# Shaping a nanobody against a carboxymuconolactone decarboxylase

A phenylalanine on one of the target's helices offered a flat, oily ring to the binder, with a leucine and a charged aspartate about a turn away. The target was carboxymuconolactone decarboxylase from Providencia, and the binder was a nanobody of 113 residues. All structures and changes in binding described here were computed, and none was measured in a laboratory.

Target sequence: MNELRLAYSTLSPDAYKGLIDCKKALDKSGLTKELIELINLRVSQINGCAFCLDLHASSLRASGVSNKKIDTLAGWQVSHHFSDSERSALAWTESVVNIANSLAPDPLFNDLKHHFNDEQISDLTIAIGLMSAFNRIAIALRQ

Starting nanobody: QVQLQESGGGLVQPGGSLRLSCAASGTSSLRYGSGWYRQAPGKERELVASIIFGGYPEYAESVEGRFTISRDNVKNTLYLQMNSLKPEDTAMYYCRDEITESWGQGTQVTVSS

This is the structural model for those sequences.
């Protein structure tokens, strides 16, 4: 029942390599690995990608992030486990994942500028979009 | 306890073949990202092959066309089929869970006449 619908990485290798290359570029960005993985986990929670949830939670635990922080991520708005910069990035994440309804309003963008430079905001935005793309492919093709 | 266990190494003649296995247990899962690395005496550990992000395989240039990485998600096992082996492939081979960054104990591959 939950078998892979199509082996997309083999069937569309050049297209999928493009997404992998994008991820590799973000790994070299000015964003910390912990922040990127935190964003990846939150995007995966919003989109409901079970494969990606286990992947990114495991990555965060391996990097030393506490179970309490990981387990409470979906409640970040009312949790004390997240710094002001993380909270700003998470608010942006919520908005960008839900782009058709939110349109990523100016107040959230302006708050980001208090914590991140232009390059970091650009990279963060691309990271959210990339993780959403991975989630959608994985869900649609039953990864 | 060891979460990753390699097997299948041994002594083989040049031109021969071996199939390495890496069994994951406990909390380790190889399906999210995993790979084979090798280390020859006096050298740094190097990537041989990996499968990441939905099954996309990548290979070191020195082994491309000769080695094939594969994964059995039901058995939680990673494989490396090594064909056309050369003396230069002699090394300790390690399995890695790329997500947790966990390593196996290694299995020795020796290619000599």
């Amino acid at each position: 029942m939950n078998e892979l619908r199509l082996a997309y990485s083999t069937l569309s290798p050049d297209a999928y390599k493009g997404l992998i290359d994008c991820k590799k570029a973000l790994d070299k960005s000015g964003l910390t690995k912990e922040l990127i993985e935190l964003i990846n986990l939150r995007v995966s929670q919003i989109n409901g990608c079970a494969f990606c949830l286990d992947l990114h939670a495991s990555s965060l635990r391996a990097s030393g992030v506490s179970n309490k922080k990981i387990d409470t991520l979906a409640g970040w708005q009312v949790s004390h486990h997240f710094s002001d910069s993380e909270r700003s990035a998470l608010a942006w994440t919520e908005s960008v994942v839900n782009i058709a309804n939110s349109l990523a309003p100016d107040p959230l963008f302006n708050d980001l500028k208090h914590h991140f430079n232009d390059e970091q905001i650009s990279d963060l935005t691309i990271a959210i979009g990339l993780m959403s793309a991975f989630n959608r492919i994985a869900i649609a093709l039953r990864q | 306890q060891v979460q990753l266990q390699e097997s299948g190494g041994g002594l083989v003649q040049p031109g021969g073949s071996l199939r390495l296995s890496c069994a994951a247990s406990g909390t380790s899962s190889l399906r999210y990202g995993s790979g084979w690395y090798r280390q020859a005496p006096g050298k740094e550990r190097e990537l041989v092959a990996s499968i990441i992000f939905g099954g996309y395989p990548e290979y070191a240039e020195s082994v491309e066309g000769r080695f094939t990485i594969s994964r059995d998600n039901v058995k939680n096992t990673l494989y490396l089929q090594m064909n056309s082996l050369k003396p230069e492939d002699t090394a300790m081979y390690y399995c890695r869970d790329e997500i947790t960054e966990s390593w196996g104990q290694g299995t020795q591959v020796t290619v000599s006449s």

Numbering runs sequentially along each chain rather than by an antibody scheme. At the start, the binder's CDR1 loop met target Phe51, Asp54 and Leu55. CDR2 lay along the target from Ser9 to Lys24, while CDR3 reached target Lys33, Leu55, Ser58 and Ser59. Each variant was made from, and compared with, the best design so far, called the working design.

## 1. Y56W

For Y56W, predicted binding to the target was lower. Tyr56, in the binder's CDR2, had rested against target Pro13, Tyr16, Lys17 and Ile20. Tryptophan kept only Tyr16 and Lys17 as partners. A larger ring does not guarantee broader packing, and here it apparently sat less well along the helix. Tyrosine was retained.

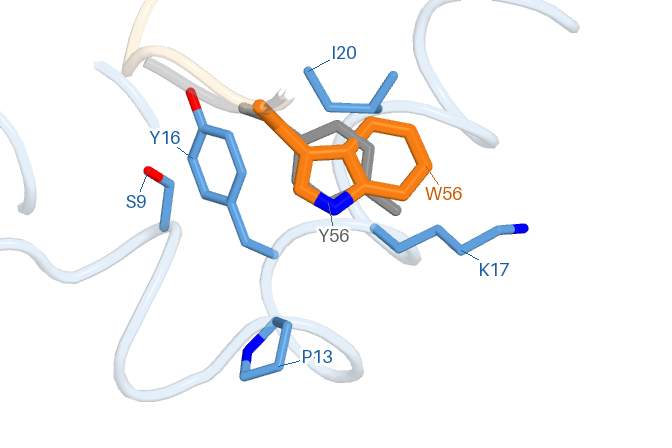
Y56W, with the old side chain in gray, the new one in orange, and target Ser9, Pro13, Tyr16, Lys17 and Ile20 in blue. Dashes in these pictures mark polar contacts in a single prediction; the text counts only contacts that most of the models share.

## 2. R31E

R31E in the binder gave what was predicted to be a poorer binder than the working design. Arg31 of CDR1 had leaned on target Phe51, whereas the glutamate variant could not be placed reliably. Arginine's flat, positive end suits an aromatic face, and a shorter, negative side chain probably could not stand in for it. The swap was dropped.

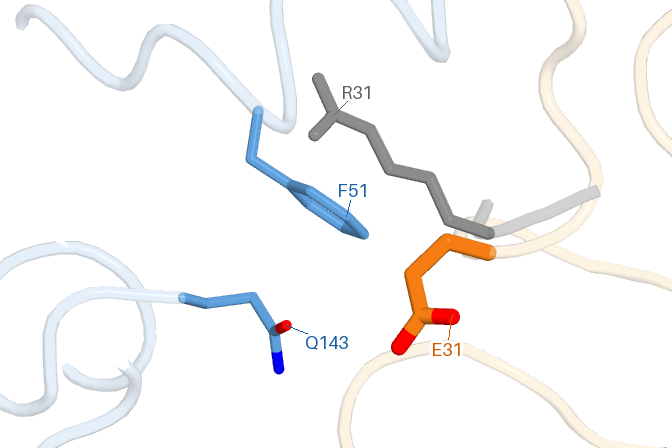
R31E laid onto the earlier design's pose, beside target Phe51 and Gln143.

## 3. I99F

When I99F was introduced, modelled binding weakened sharply. Ile99 in the binder's CDR3 had nestled against target Leu55, Ser58 and Ser59. With phenylalanine, no dependable arrangement of the complex emerged. Both residues are hydrophobic, so the size or shape of the ring may have been the obstacle. Isoleucine stayed.

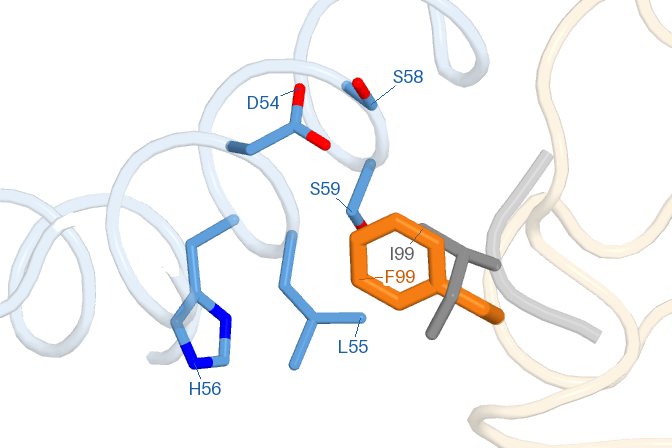
I99F near target Asp54, Leu55, His56, Ser58 and Ser59.

## 4. Y32I

For Y32I, computed binding was much lower. The binder's Tyr32, in CDR1, had done double duty, lying against target Phe51, Asp54 and Leu55 while hydrogen bonding to Asp54. Isoleucine offers neither a ring nor a hydroxyl, and the binder's position became uncertain. Either loss could have mattered, and the swap was discarded.

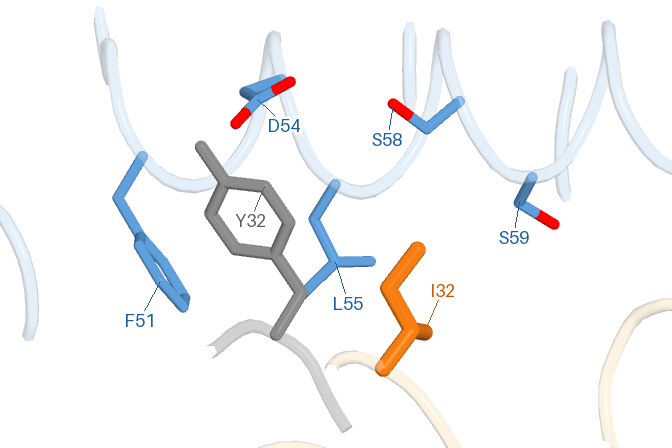
Y32I with target Phe51, Asp54, Leu55, Ser58 and Ser59.

## 5. Y56T

Y56T made a far poorer predicted binder than the working design. In place of the binder tyrosine's broad contact along the target helix from Pro13 to Ile20, there was no trustworthy pose. Threonine keeps a hydroxyl but is much shorter, suggesting that the ring's reach and surface were what this position needed. Tyr56 remained.

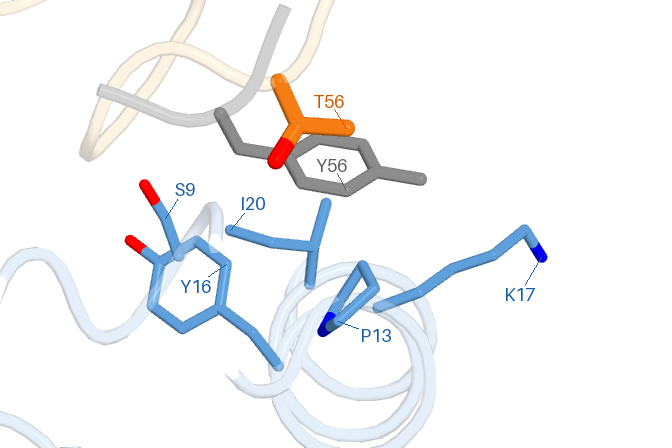
Y56T alongside target Ser9, Pro13, Tyr16, Lys17 and Ile20.

## 6. R31Y

With R31Y introduced, binding was predicted to weaken. The binder's Arg31 had touched target Phe51, and tyrosine reached both Phe51 and Leu55, but with the nanobody docked differently. The local contacts did not explain the decline, although the changed docking may have cost more than the ring added. Arginine was kept.

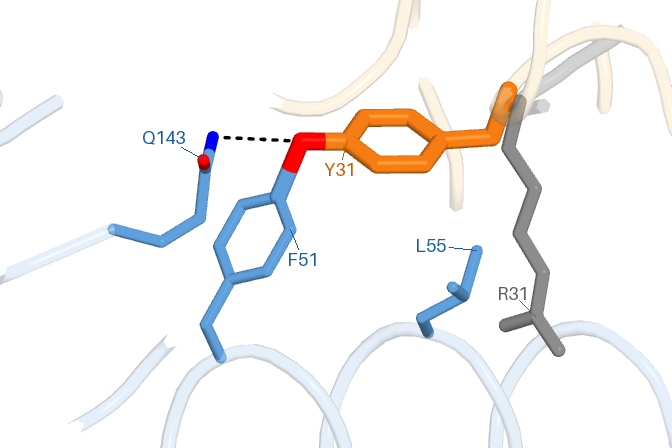
R31Y with the old binder laid onto the new pose, near target Phe51, Leu55 and Gln143.

## 7. F53R

For F53R, predicted binding was higher. Phe53 in the binder's CDR2 had lain against target Ile20 and Lys23, with a backbone hydrogen bond to Tyr16. Arginine found different partners, running along target Leu55 and Phe134 and hydrogen bonding to His56.

Arginine combines a flexible hydrocarbon stem with a tip that donates hydrogen bonds, which plausibly suited this mixture of oily and polar groups. F53R entered the working design.

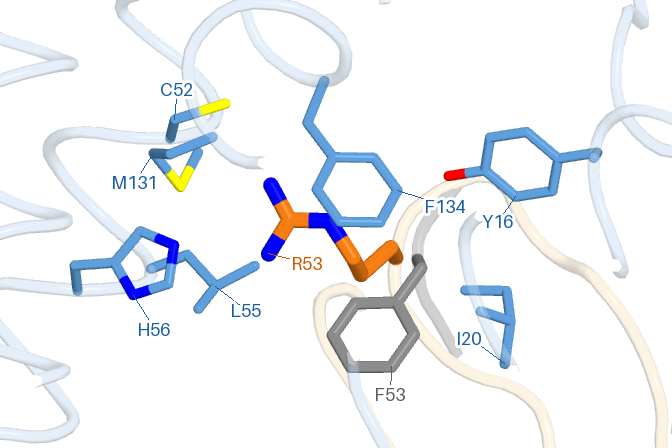
F53R among target Tyr16, Ile20, Leu55, His56 and Phe134.

## 8. Y56W

Y56W, now alongside Arg53, was expected to bind far more poorly than the working design. In that design the binder's Tyr56 contacted target Pro13, Tyr16 and Lys17. Tryptophan kept these and added Ile20, but binder Arg53 came away from target Leu55. The bulkier ring may have gained its own contact by disturbing its neighbor in the loop. It was not adopted.

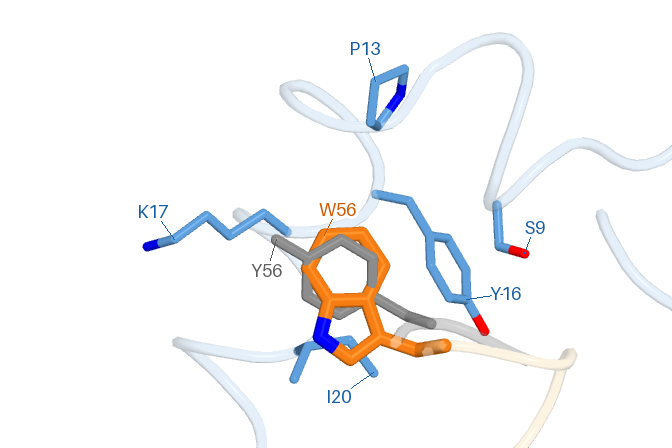
Y56W next to target Ser9, Pro13, Tyr16, Lys17 and Ile20.

## 9. Y32V

Once Y32V was introduced, computed binding fell steeply, and the complex had no well-defined pose. Valine could not reproduce binder Tyr32's hydrogen bond to target Asp54 and was probably too small to cover Phe51 and Leu55. As with isoleucine, a branched hydrocarbon seemed a poor substitute here, so tyrosine stayed.

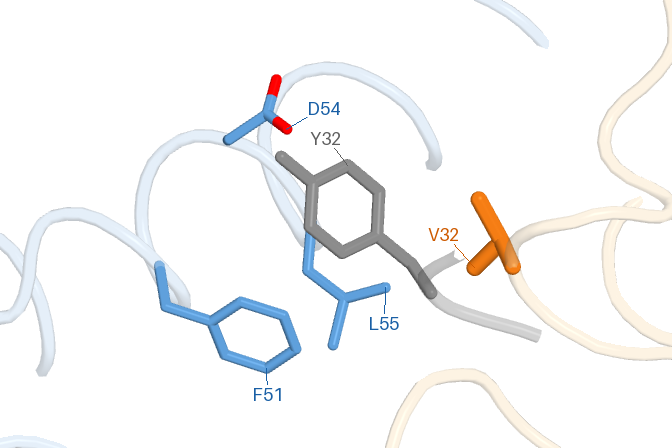
Y32V beside target Phe51, Asp54 and Leu55.

## 10. E101T

For E101T, modelled binding was much lower. Glu101 in the binder's CDR3 had formed a salt bridge with target Lys33. Short, neutral threonine cannot supply that pairing, and the nanobody's placement became doubtful. The charge pair may therefore have helped to hold CDR3 against the target. Glutamate was retained.

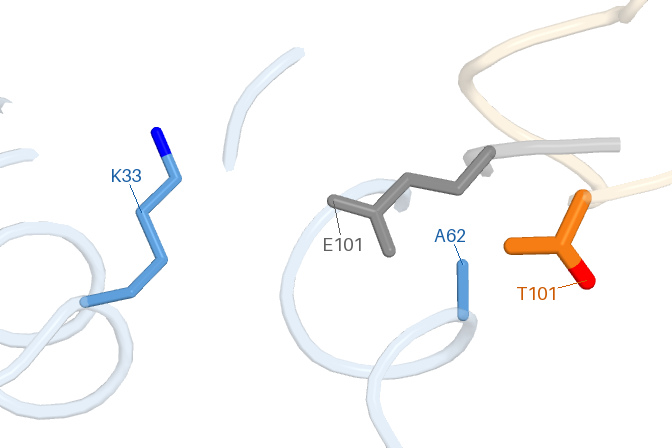
E101T with target Lys33 and Ala62.

## 11. I99Q

I99Q yielded a far poorer binder than the working design in the prediction. Binder Ile99's fit against target Leu55, Ser58 and Ser59 gave way to an unresolved docking. Glutamine can hydrogen bond to serines in principle, but it is more flexible and a weaker partner for leucine. Together with I99F, this pointed to a need for a compact, nonpolar side chain. The swap was set aside.

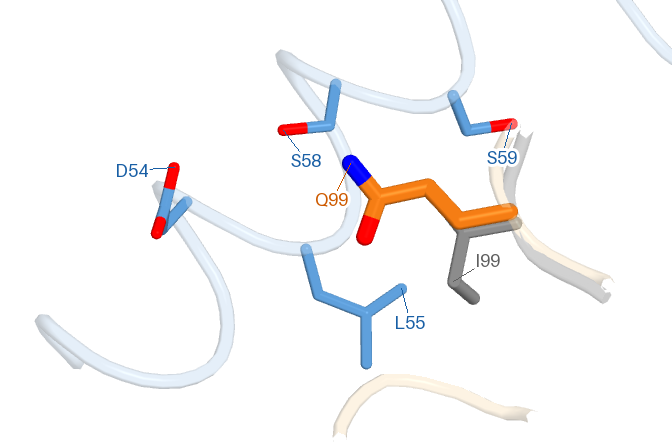
I99Q overlaid on the earlier design's pose, near target Asp54, Leu55, Ser58 and Ser59.

## 12. S29L

When S29L was introduced, predicted binding weakened greatly. Ser29 in the binder's CDR1 had only grazed target Ser58. Leucine settled against it, and binder Arg31 gained a salt bridge to target Asp54, but binder Ile99 lost its own contact with Ser58. One reading is that CDR1 crowded CDR3 off a surface it had used well. Serine was kept.

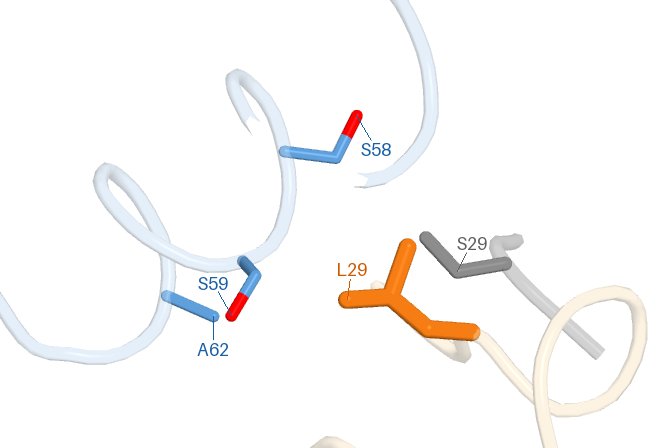
S29L facing target Ser58, Ser59 and Ala62.

## 13. Y56L

For Y56L, expected binding was far lower. The binder's tyrosine had lain against target Pro13, Tyr16 and Lys17, while the leucine variant could not be docked with confidence. Leucine is oily but has no flat face. Taken with the threonine result, this suggested that an aromatic ring mattered more than hydrophobicity or a hydroxyl alone. The working design stood.

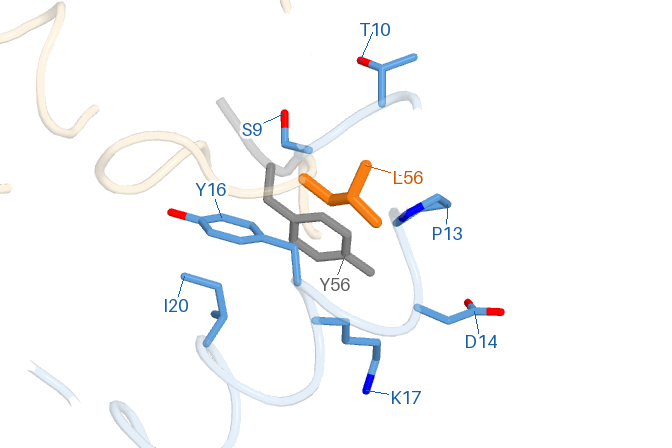
Y56L laid onto the earlier design's pose, with target residues including Pro13, Tyr16, Lys17 and Ile20.

## 14. Y32A

Y32A produced a much poorer modelled binder than the working design. Cutting binder Tyr32 back to a methyl group removed the ring and hydroxyl that had engaged target Phe51, Asp54 and Leu55, and left the pose uncertain. Alanine is unlikely to clash, so missing interactions were the simplest explanation shared with isoleucine and valine. Tyrosine remained.

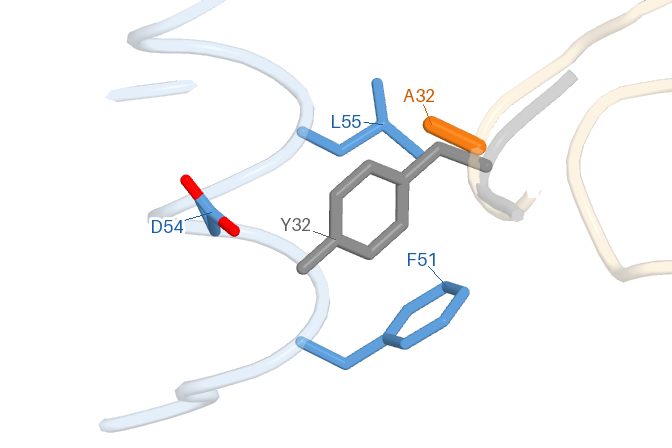
Y32A superimposed on the earlier design's pose, by target Phe51, Asp54 and Leu55.

## 15. R53P

With R53P in place, binding was predicted to weaken severely. Binder Arg53's contacts with target Leu55, His56 and Phe134 were replaced by proline against Phe51 and a backbone hydrogen bond to Ser9. The nanobody shifted, and its Glu58 lost the salt bridge to target Lys24, while its Ile99 left target Ser58.

Binder Arg31 did gain a salt bridge to target Asp54, and binder Glu58 moved away from the like charge of target Asp21, but these changes evidently did not compensate. Proline lacks arginine's reach and restricts the backbone, either of which could have caused the shift. Arg53 stayed.

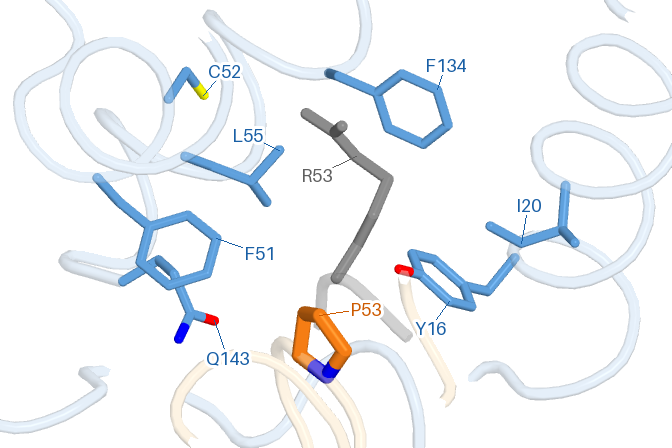
R53P amid target Tyr16, Ile20, Phe51, Leu55 and Phe134.

## 16. P57I

For P57I, computed binding was higher. Neither proline nor isoleucine at this CDR2 position made lasting contact with the target, and the differences appeared in neighboring residues. Binder Arg53 gained packing against target Ile20. Target Ser9 acquired a backbone hydrogen bond from binder Gly55 and a contact with binder Tyr56. The binder's Glu58 also no longer sat close to the negative target Asp21.

Removing proline's constraint probably let the loop settle more closely along the helix. P57I joined F53R in the working design.

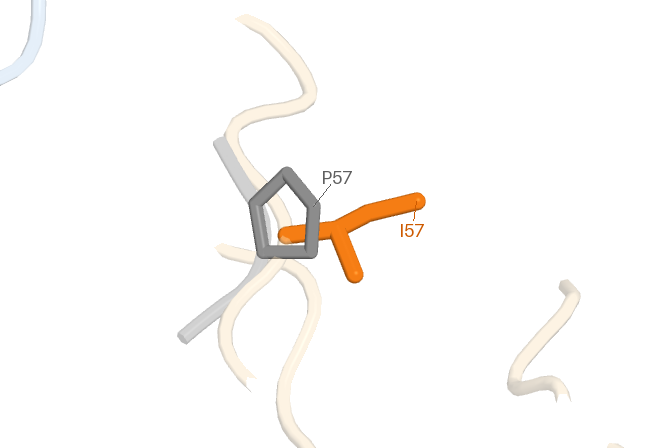
P57I, with no target residue near enough to be drawn.

## 17. Y56W

Y56W, in the binder carrying F53R+P57I, was predicted to be on par with the working design. Both rings met target Tyr16, Lys17 and Ile20, but tryptophan exchanged Ser9 for Pro13, and binder Arg53 lost touch with target Ile20. This swap had been costly earlier, so the loop without Pro57 may have accommodated its bulk more easily. With no clear gain, tyrosine was kept.

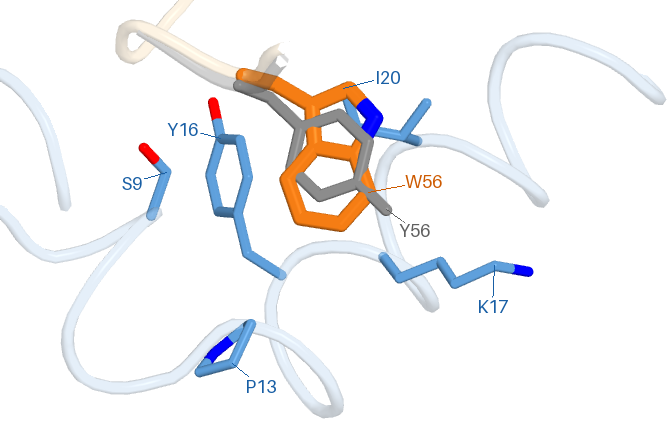
Y56W shown with target Ser9, Pro13, Tyr16, Lys17 and Ile20.

## 18. G55S

When G55S was introduced, modelled binding stayed about the same. Serine at this CDR2 position preserved glycine's backbone hydrogen bond to target Ser9 and added a side-chain bond to it. However, binder Gly54 lost its backbone bond to Ser9, and binder Arg53 parted from target Leu55. Gains and losses appeared to cancel, and the swap was not carried forward.

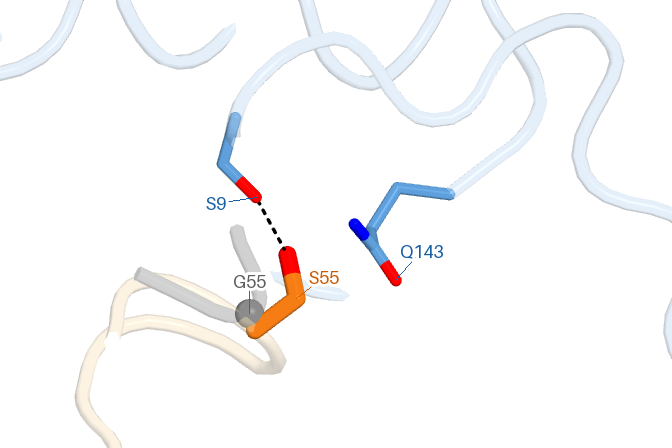
G55S near target Ser9 and Gln143.

## What the target wanted from a binder

The best design overall was F53R+P57I. It was predicted to bind far better than the starting nanobody, with moderate confidence in its modelled interface.

Final nanobody: QVQLQESGGGLVQPGGSLRLSCAASGTSSLRYGSGWYRQAPGKERELVASIIRGGYIEYAESVEGRFTISRDNVKNTLYLQMNSLKPEDTAMYYCRDEITESWGQGTQVTVSS

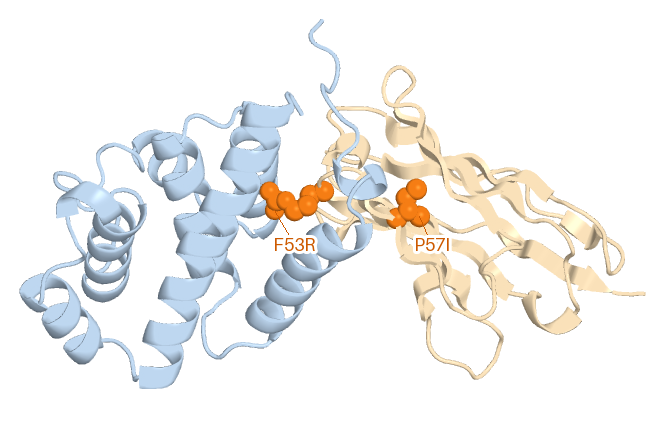
The final complex, with the target in pale blue, the binder in pale orange and the side chains changed by F53R+P57I as orange spheres.

Around target Leu55, the predictions favored support from all the binder's CDR loops. Position 32 called for tyrosine, with a ring for target Phe51 and Leu55 and a hydroxyl for Asp54. Position 53 did best with arginine, long enough to meet target Ile20, Leu55 and Phe134 and hydrogen bond to His56. Position 99 suited compact, nonpolar isoleucine against target Leu55, Ser58 and Ser59.

Along the target from Ser9 to Lys24, they favored an aromatic ring at binder position 56, most consistently tyrosine, followed by isoleucine rather than proline at 57. Binder Gly54 and Gly55 supplied backbone hydrogen bonds to target Ser9, and binder Ile52 rested on target Ile20. The binder's Glu58 and Glu101 paired with target Lys24 and Lys33 respectively, although only Glu101 was tested by a swap.

The predictions disfavored small or branched aliphatic residues at binder position 32, threonine or leucine at 56, phenylalanine or glutamine at 99, proline at 53 and neutral threonine at 101. They also preferred arginine at 31 over glutamate or tyrosine, and small serine at 29 over leucine. Added bulk that won a local contact while displacing a neighbor's brought no predicted benefit.